Q: A tryptophan stands out at this site, on the surface of a BTB domain-containing protein from Pristionchus fissidentatus. The binder is a nanobody. What are the two starting sequences?

Target: MFYGDFQEKGKEEIELKDVSHEEFIELLYVIYPSYRPISMYTYRFIADLADRFQMKYAMDRVEEYLTRAWAVNTMQKLVVADEFRLDVLKMHCLQKYTSLKEIKALESLPEFKAFSHETKSAFCLRLLELIE
Starting binder: QVQLQESGGGLVQAGGSLRLSCAASAATFSDLNMGWYRQAPGKERAAAAAALRDGGIRAADSVKGRFTISRDNAKNTVYLQMNSLKPEDTAVYYCAAERDLYGFREYWGQGTQVTVSS

The two are predicted to dock like this:
């Protein structure tokens, strides 16, 4: 059962504009039994569509994929984790920073500066864990 | 900046072997995750193998057991030994590098053609 039609017409709208047919088809493959695997080329737009349509199952599949994906680097994973509040992925990524020098090197990066307060606080806690 | 140059591609018969090399110009090569990607005609570029900065070795299921990646940090070089080659391994092979903890910037070589005849 899909929760696709619980809203009044004209009061709230479900927009499909700016969504390519190919991108929407990839999202459908993630949710239906004949799955196509999420890849390094699809995870980003699947996450965007899953967030737009509030599809928790699809977002969980993105988080699961990224947690195990070796072809996607840690900073790319953190950007997704920060944007979509994927706490399991965020914690996994933070463990990859194992020295104060590694975290201090982030200070000047635009990507780090753009992180939410919650993610910057998580890095602060990681720093405290590394202080011996 | 990182610059990457592949070599060792060519034509080989099915069942044969090739060894690809990728020479990197980088100030701190040991901080890079190094990898080989391939793009077959009409397909997306896909990761084939990686030699991570922490020593981790990864390979796609399609090449596991046949391809071996290695790196020599002293020579700033990564290698891909390709054995038991199949026609479906025909692709342009790209060397790639990235700084795992800091990087939206990936660095790519120009690619080298590998053609496996049946």
């Amino acid at each position: 059962m899909f929760y696709g039609d619980f809203q009044e017409k004209g009061k709230e709208e479900i927009e499909l504009k700016d969504v390519s047919h190919e991108e929407f088809i990839e999202l459908l493959y993630v949710i239906y039994p004949s799955y196509r695997p999420i890849s390094m080329y699809t995870y980003r737009f699947i996450a965007d569509l899953a967030d737009r349509f509030q599809m928790k199952y699809a977002m969980d599949r993105v988080e699961e994929y990224l947690t195990r994906a070796w072809a996607v680097n840690t900073m790319q994973k953190l950007v997704v984790a920060d944007e979509f509040r994927l706490d399991v992925l965020k914690m996994h990524c933070l463990q990859k920073y194992t020295s104060l020098k590694e975290i201090k090197a982030l200070e000047s990066l635009p990507e780090f500066k753009a992180f939410s307060h919650e993610t910057k606080s998580a890095f602060c806690l990681r720093l405290l864990e590394l202080i011996e | 900046q990182v610059q990457l140059q592949e070599s060792g591609g060519g034509l080989v018969q099915a069942g044969g072997s090739l060894r690809l090399s990728c020479a990197a110009s980088a100030a701190t090569f040991s901080d890079l995750n190094m990898g080989w990607y391939r793009q077959a005609p009409g397909k997306e570029r896909a990761a084939a193998a990686a030699a991570l900065r922490d020593g981790g070795i990864r390979a796609a299921d399609s090449v596991k057991g046949r391809f071996t990646i290695s790196r020599d940090n002293a020579k700033n070089t990564v290698y891909l030994q390709m054995n038991s080659l199949k026609p479906e391994d025909t692709a342009v092979y790209y060397c790639a590098a990235e700084r795992d903890l800091y990087g939206f910037r990936e660095y790519w070589g120009q690619g080298t053609q590998v053609t496996v005849s049946s």

A: Residues are numbered sequentially along each chain. The tryptophan is the target's Trp70, and three binder residues pack against it: Ala47 in the framework, with Ala50 and Arg58 in CDR2. CDR3 covers much of the rest, with Leu101, Tyr102 and Phe104 resting on the target's helices and nearby loops. The structures and the binding outcomes discussed here are all computed, not measured.

Q: Take Arg58Val, Asp100Val and Phe104Leu together. Arg58 packs on the target's Trp70, Asp100 hydrogen-bonds to Thr74 through its side chain, and Phe104 sits against Met75, Gln76, Val79 and Glu111. What happens?

A: The design ranks worse, so the starting binder remains the template. No reliable placement emerges for the new side chains. Valine at 58 gives up a long, positively charged side chain beside Trp70, which may contribute, but the three substitutions can't be separated.

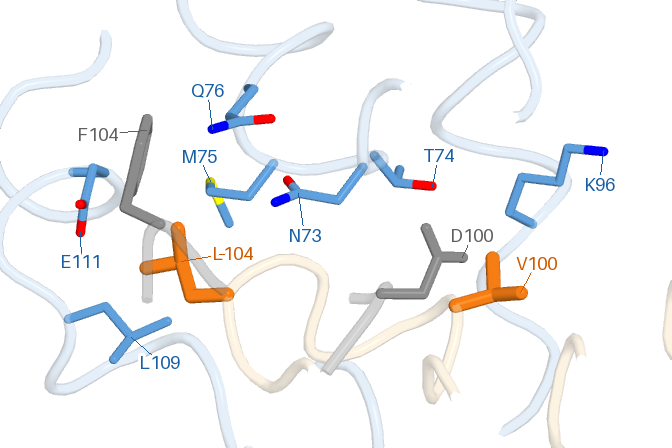
Phe104Leu and Asp100Val near the target's Thr74, Met75, Gln76 and Glu111, with old side chains gray, new ones orange and target residues blue. Dashes in these pictures mark polar contacts in a single prediction; some don't hold up in repeat predictions, and the text doesn't count them.

Q: Next come Arg53Tyr, Gly56Ser and Arg58Lys, all in CDR2. Arg53 forms a salt bridge with the target's Glu102, Gly56 has no steady contact, and Arg58 lies on Trp70. How does this design fare?

A: Predicted affinity rises, and this design becomes the template. Tyr53 makes only light contact with the target's Lys96 and Glu102, Ser56 still touches nothing steadily, and Lys58 stays packed on Trp70. Elsewhere, the binder's Asp100 now also packs on Asn73. Lysine keeps arginine's positive charge, which may be why position 58 tolerates the swap; the contacts don't explain the overall gain.

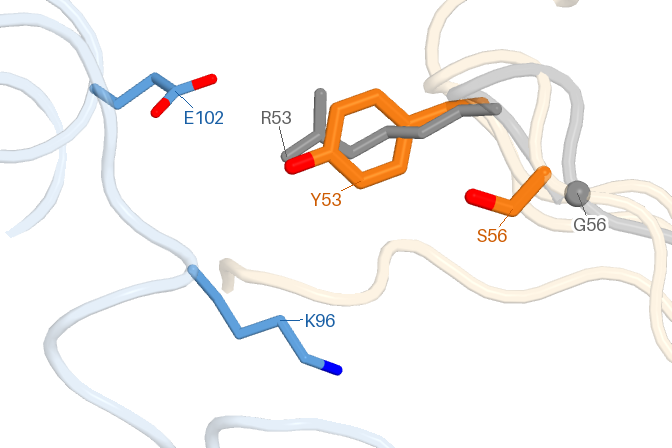
Arg53Tyr and Gly56Ser near the target's Lys96 and Glu102.

Q: What about Arg99Ala with Phe104Leu? Arg99 has no steady contact with the target, while Phe104 still covers Met75, Gln76, Val79 and Glu111.

A: This design ranks far worse, and the template stands. Neither new side chain can be placed with confidence. Leucine is smaller than phenylalanine and may fill less space, but Arg99 changes too, and its lack of contacts leaves its role unexplained.

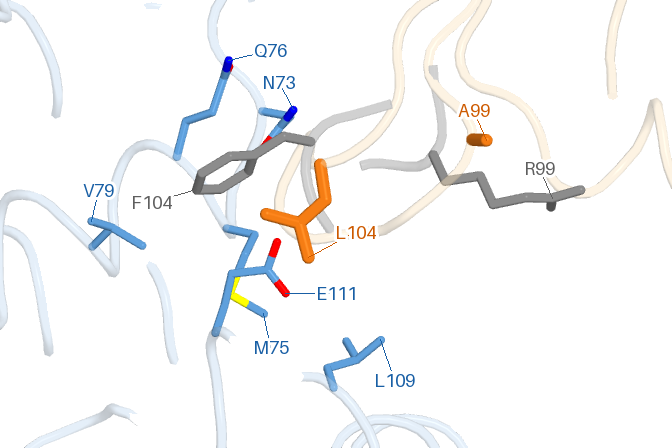
Phe104Leu and Arg99Ala, laid onto the earlier design's pose, near the target's Met75, Gln76, Val79 and Glu111.

Q: Now Asp100Ser and Leu101Phe. Asp100 hydrogen-bonds to the target's Thr74 and packs on Asn73; Leu101 nestles against Thr74, Lys96, Tyr97 and Glu102, and its backbone hydrogen-bonds to Tyr97.

A: Together they are predicted to diminish binding severely, so neither is carried forward. The model offers no dependable new contacts. Phenylalanine is bulkier than leucine and may not fit the same space, though the serine could be equally responsible.

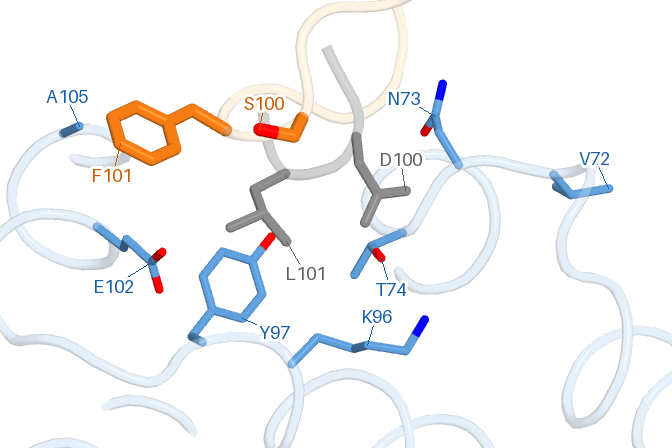
Leu101Phe and Asp100Ser, laid onto the earlier design's pose, near the target's Thr74, Lys96, Tyr97 and Glu102.

Q: A subtler pair: Tyr53Phe and Gly103Ala. Tyr53 lightly touches the target's Lys96 and Glu102, and Gly103 brushes Asn73 and Met75.

A: Predicted binding is weaker, and the template is unchanged. Both new residues keep the same light contacts, so the contact list doesn't account for the drop. One possibility is the loss of tyrosine's polar hydroxyl; another is the extra methyl group at 103.

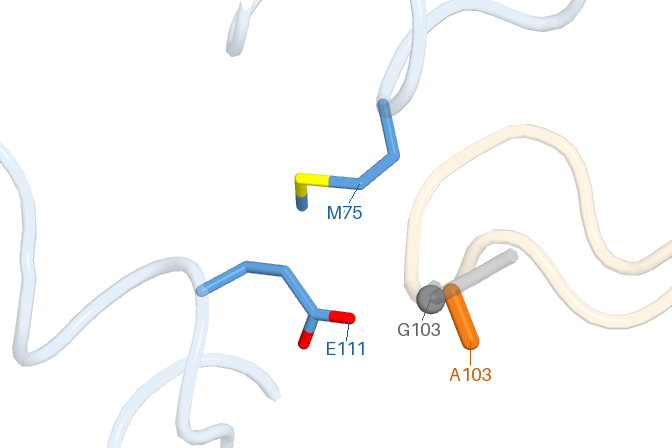
Gly103Ala near the target's Met75 and Glu111.

Q: Suppose Ala50Thr joins Phe104Asn. Ala50 packs on the target's Trp70, and Phe104 on Met75, Gln76, Val79 and Glu111.

A: The result ranks far worse, and the template keeps both original residues. The new contacts can't be read reliably. Asparagine is polar where phenylalanine met the hydrophobic Met75 and Val79, a likely mismatch, but threonine is also larger than alanine beside Trp70.

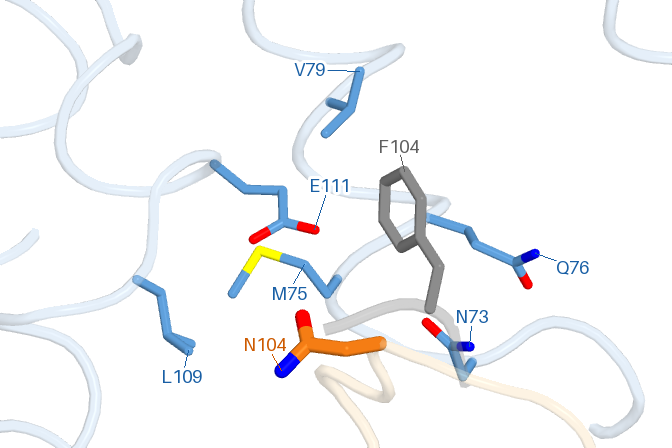
Phe104Asn, laid onto the earlier design's pose, near the target's Met75, Gln76, Val79 and Glu111.

Q: Three neighbors change next: Leu101Ala, Tyr102Asp and Gly103Gln. Leu101 touches the target's Thr74, Lys96, Tyr97 and Glu102; Tyr102 packs on Glu102, Ala105, Leu106 and Leu109; Gly103 only grazes Asn73 and Met75.

A: Predicted affinity falls sharply, leaving the template as it was. No trustworthy contacts replace the old ones. An aspartate at 102 would bring negative charge toward the target's negatively charged Glu102, a plausible problem, though not one this trio isolates.

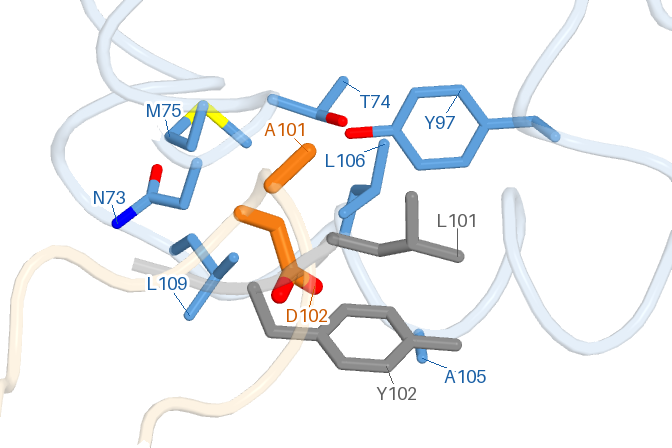
Leu101Ala and Tyr102Asp, laid onto the earlier design's pose, near the target's Thr74, Tyr97, Ala105, Leu106 and Leu109.

Q: And Asp100Thr with Gly103Lys? Asp100 has its hydrogen bonds to the target's Thr74, and Gly103 its slight contact with Asn73 and Met75.

A: This design is far down the ranking, and the template holds. The new residues have no settled position. Lysine puts a long, charged side chain where glycine has none, which may crowd the interface, but the threonine changes at the same time.

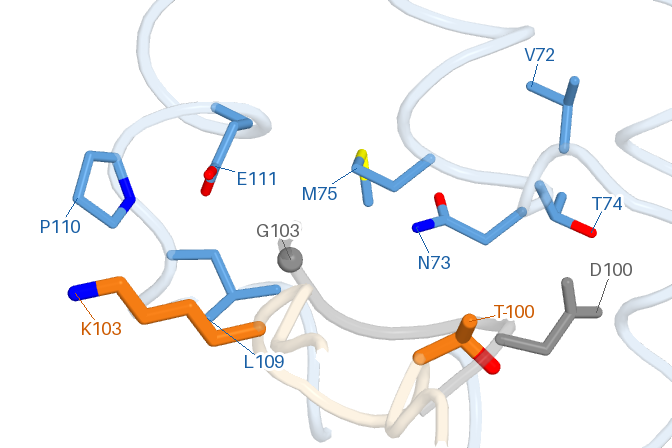
Asp100Thr and Gly103Lys, laid onto the earlier design's pose, near the target's Asn73, Thr74, Met75 and Glu111.

Q: Consider Tyr102His and Phe104Tyr, which keep a ring at each position. Tyr102 rests on the target's Glu102, Ala105, Leu106 and Leu109, and Phe104 on Met75, Gln76, Val79 and Glu111.

A: The pair is predicted to diminish binding by a wide margin, so the template retains Tyr102 and Phe104. Contacts for the two new side chains remain unresolved. Tyrosine at 104 adds a polar hydroxyl near hydrophobic residues, which may be unwelcome, yet the histidine could matter as much.

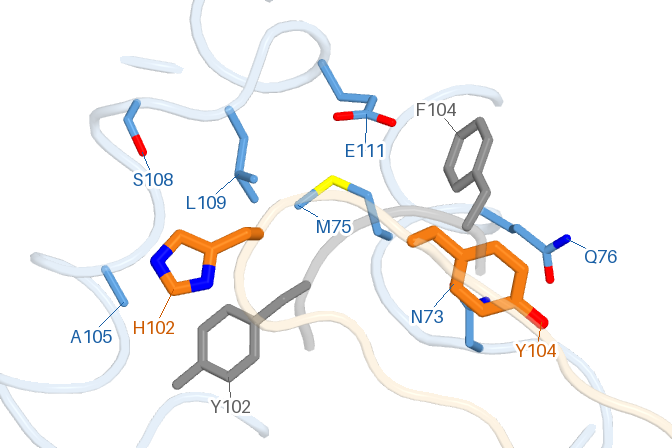
Phe104Tyr and Tyr102His, laid onto the earlier design's pose, near the target's Met75, Gln76, Ala105 and Glu111.

Q: What of Leu101Arg, Gly103Phe and Phe104Leu? Leu101 still contacts the target's Thr74, Lys96, Tyr97 and Glu102, Gly103 barely meets Asn73 and Met75, and Phe104 covers Met75, Gln76, Val79 and Glu111.

A: Predicted binding is far weaker, and nothing is carried forward. The replacement contacts are too uncertain to interpret. A large ring in place of glycine may be hard to accommodate, but arginine for leucine is also a drastic change.

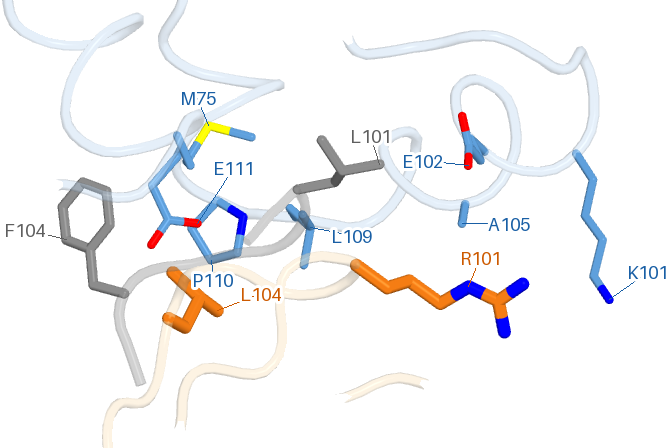
Phe104Leu and Leu101Arg, laid onto the earlier design's pose, near the target's Met75, Glu102, Ala105 and Glu111.

Q: Here Phe104Leu is paired with Leu101Ile. The old residues are the same: Leu101 against the target's Thr74, Lys96, Tyr97 and Glu102, and Phe104 against Met75, Gln76, Val79 and Glu111.

A: This design ranks better and becomes the template. Ile101 keeps Thr74, Tyr97 and Glu102, plus the backbone hydrogen bond to Tyr97, but loses Lys96. Leu104 keeps Met75, Gln76 and Glu111 but loses Val79. The binder's Asp100 and Tyr102 each lose some contact as well. Both new side chains remain hydrophobic, which probably helps them fit, but a shorter contact list doesn't explain an improvement.

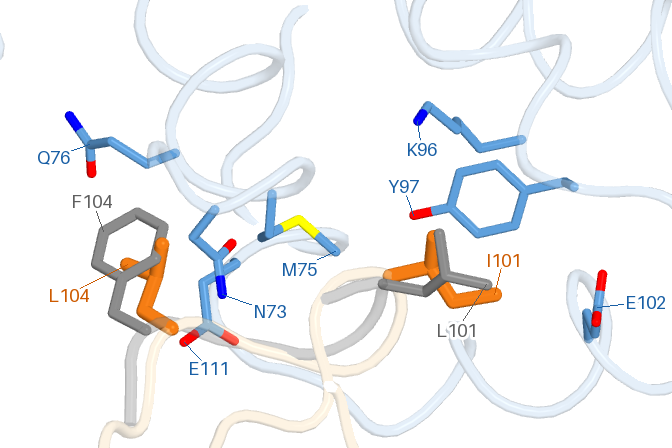
Leu101Ile and Phe104Leu near the target's Met75, Gln76, Tyr97, Glu102 and Glu111.

Q: From that template, try Tyr53Met, Gly103Ala and Leu104Asn. Tyr53 lightly touches the target's Lys96, Gly103 makes a backbone hydrogen bond to Asn73, and Leu104 packs on Met75, Gln76 and Glu111.

A: Predicted affinity falls steeply, so all three are dropped. The model gives no firm new contacts. Asparagine again replaces a hydrophobic side chain beside the target's Met75, a likely contributor, although the other two substitutions cloud the picture.

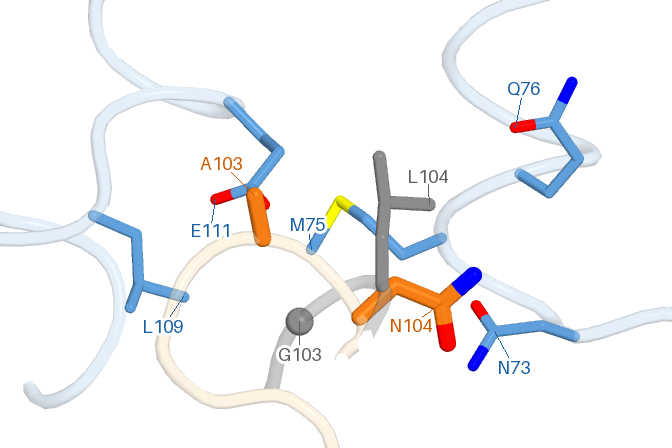
Leu104Asn and Gly103Ala, laid onto the earlier design's pose, near the target's Asn73, Met75, Gln76 and Glu111.

Q: What if Ile101Leu restores the earlier residue, alongside Tyr53Phe? Ile101 sits on the target's Thr74, Tyr97 and Glu102, and Tyr53 just reaches Lys96.

A: The design ranks worse, and the template keeps Ile101 and Tyr53. Leu101 regains Lys96 while holding its other contacts, and Phe53 lightly touches both Lys96 and Glu102. More contacts therefore accompany weaker predicted binding. Losing tyrosine's hydroxyl may again play a part, but leucine's return is not ruled out.

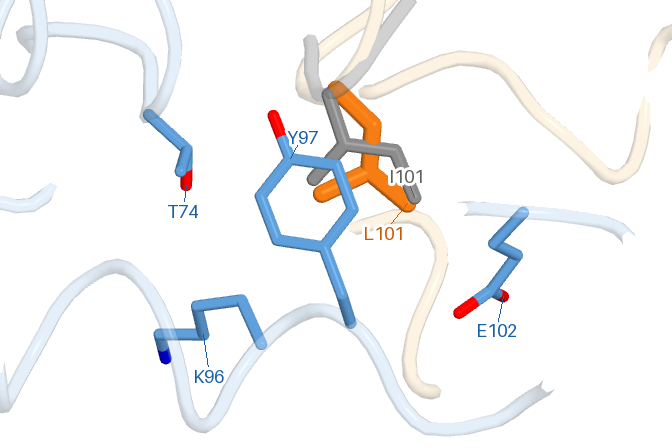
Ile101Leu near the target's Thr74, Lys96, Tyr97 and Glu102.

Q: Now Tyr53Lys, Glu98Ser and Asp100Gly. Tyr53 lightly meets the target's Lys96, Glu98 hydrogen-bonds to and packs on Asn73, and Asp100 hydrogen-bonds to Thr74 and, backbone to backbone, to Met75.

A: They are predicted to diminish binding greatly, and the template is untouched. No new contact is dependable. Lysine at 53 would face the target's Lys96 with a like charge, which may hurt, but two other contacting residues change at once.

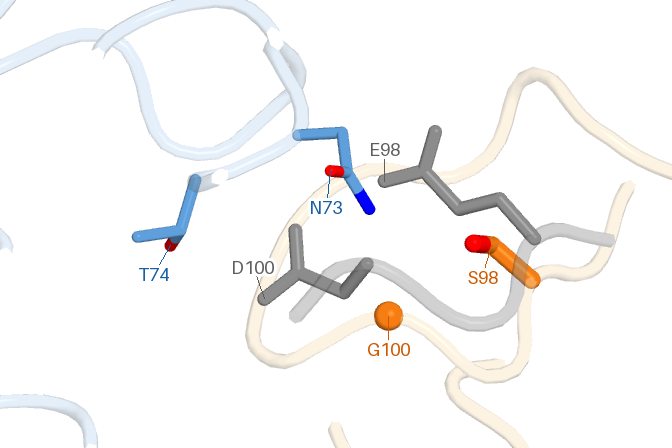
Asp100Gly and Glu98Ser near the target's Asn73 and Thr74.

Q: How do Tyr102Phe, Gly103Ser and Leu104Pro fare? Tyr102 packs on the target's Glu102 and Ala105, Gly103 has its backbone hydrogen bond to Asn73, and Leu104 covers Met75, Gln76 and Glu111.

A: Far worse in the ranking, so the template survives intact. The substituted residues lack a clear placement. Proline is smaller than leucine and may cover less of that hydrophobic patch, though the trio doesn't show which change matters most.

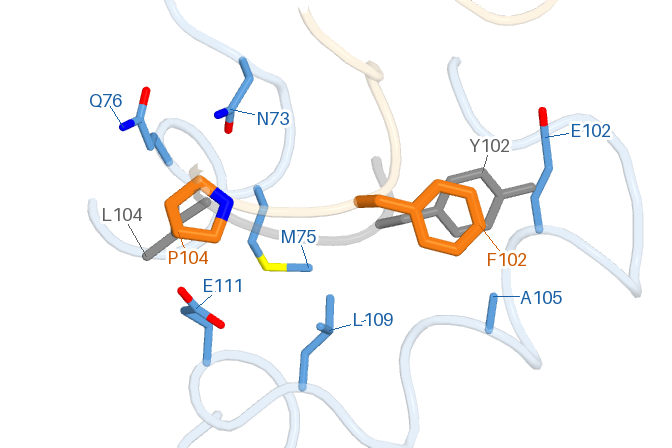
Tyr102Phe and Leu104Pro near the target's Met75, Gln76, Glu102, Ala105 and Glu111.

Q: Then Glu98Asp with Asp100Ala. Glu98 hydrogen-bonds to and packs on the target's Asn73; Asp100 has side-chain hydrogen bonds to Thr74 and a backbone pairing with Met75.

A: Predicted binding is stronger, and the design with both substitutions becomes the template. Asp98 keeps both interactions with Asn73, plausibly because it retains the negative charge. Ala100 keeps the backbone hydrogen bond to Met75 but gives up the side-chain bonds to Thr74. The binder's Glu106 gains a hydrogen bond to Gln76, though whether that offsets the loss is unclear.

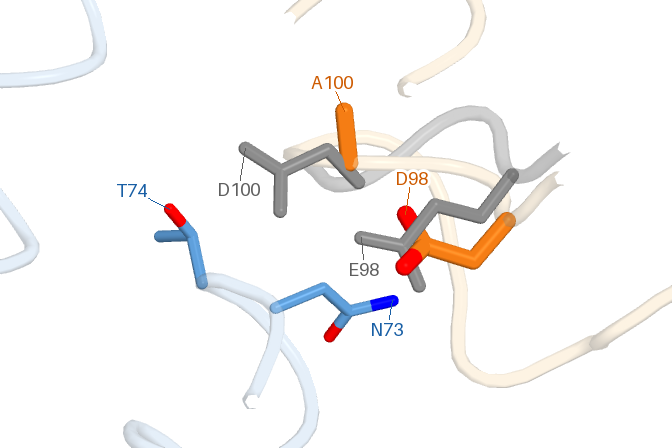
Asp100Ala and Glu98Asp near the target's Asn73 and Thr74.

Q: Which design is best overall?

A: This last one, which is predicted to rank far better than the starting binder, with a confidently modelled interface.

Final binder: QVQLQESGGGLVQAGGSLRLSCAASAATFSDLNMGWYRQAPGKERAAAAAALYDGSIKAADSVKGRFTISRDNAKNTVYLQMNSLKPEDTAVYYCAADRAIYGLREYWGQGTQVTVSS

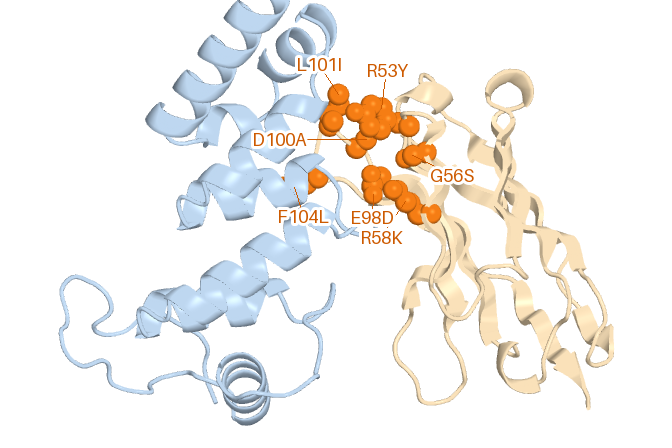
The whole final complex, with the target pale blue, the binder pale orange, and side chains that differ from the start as orange spheres.

Q: So what does this target want from a binder?

A: Around the target's Trp70, the predictions favor small Ala47 and Ala50 with a long, positively charged residue at 58; threonine at 50 and valine at 58 appear only in losing combinations. At 53 they favor tyrosine, whose side chain hydrogen-bonds to the backbone of Lys96 in the final model. Phenylalanine can't make that bond, and both designs carrying it rank worse, each with a second change.

In CDR3, position 98 favors a negatively charged side chain for Asn73. Position 100 can be alanine, so the side-chain bonds to Thr74 seem dispensable, at least beside Asp98. Position 101 favors a mid-sized hydrophobic residue, with isoleucine in the best design; alanine, phenylalanine and arginine all sit in poor ones. Tyr102 and Gly103 are best left alone, since every design changing them ranks lower, though never through one substitution alone. Position 104 favors a hydrophobic side chain against Met75, Gln76, Val79 and Glu111. Leucine succeeds there alongside Ile101 but not in its other pairings, while asparagine, tyrosine and proline are choices to avoid.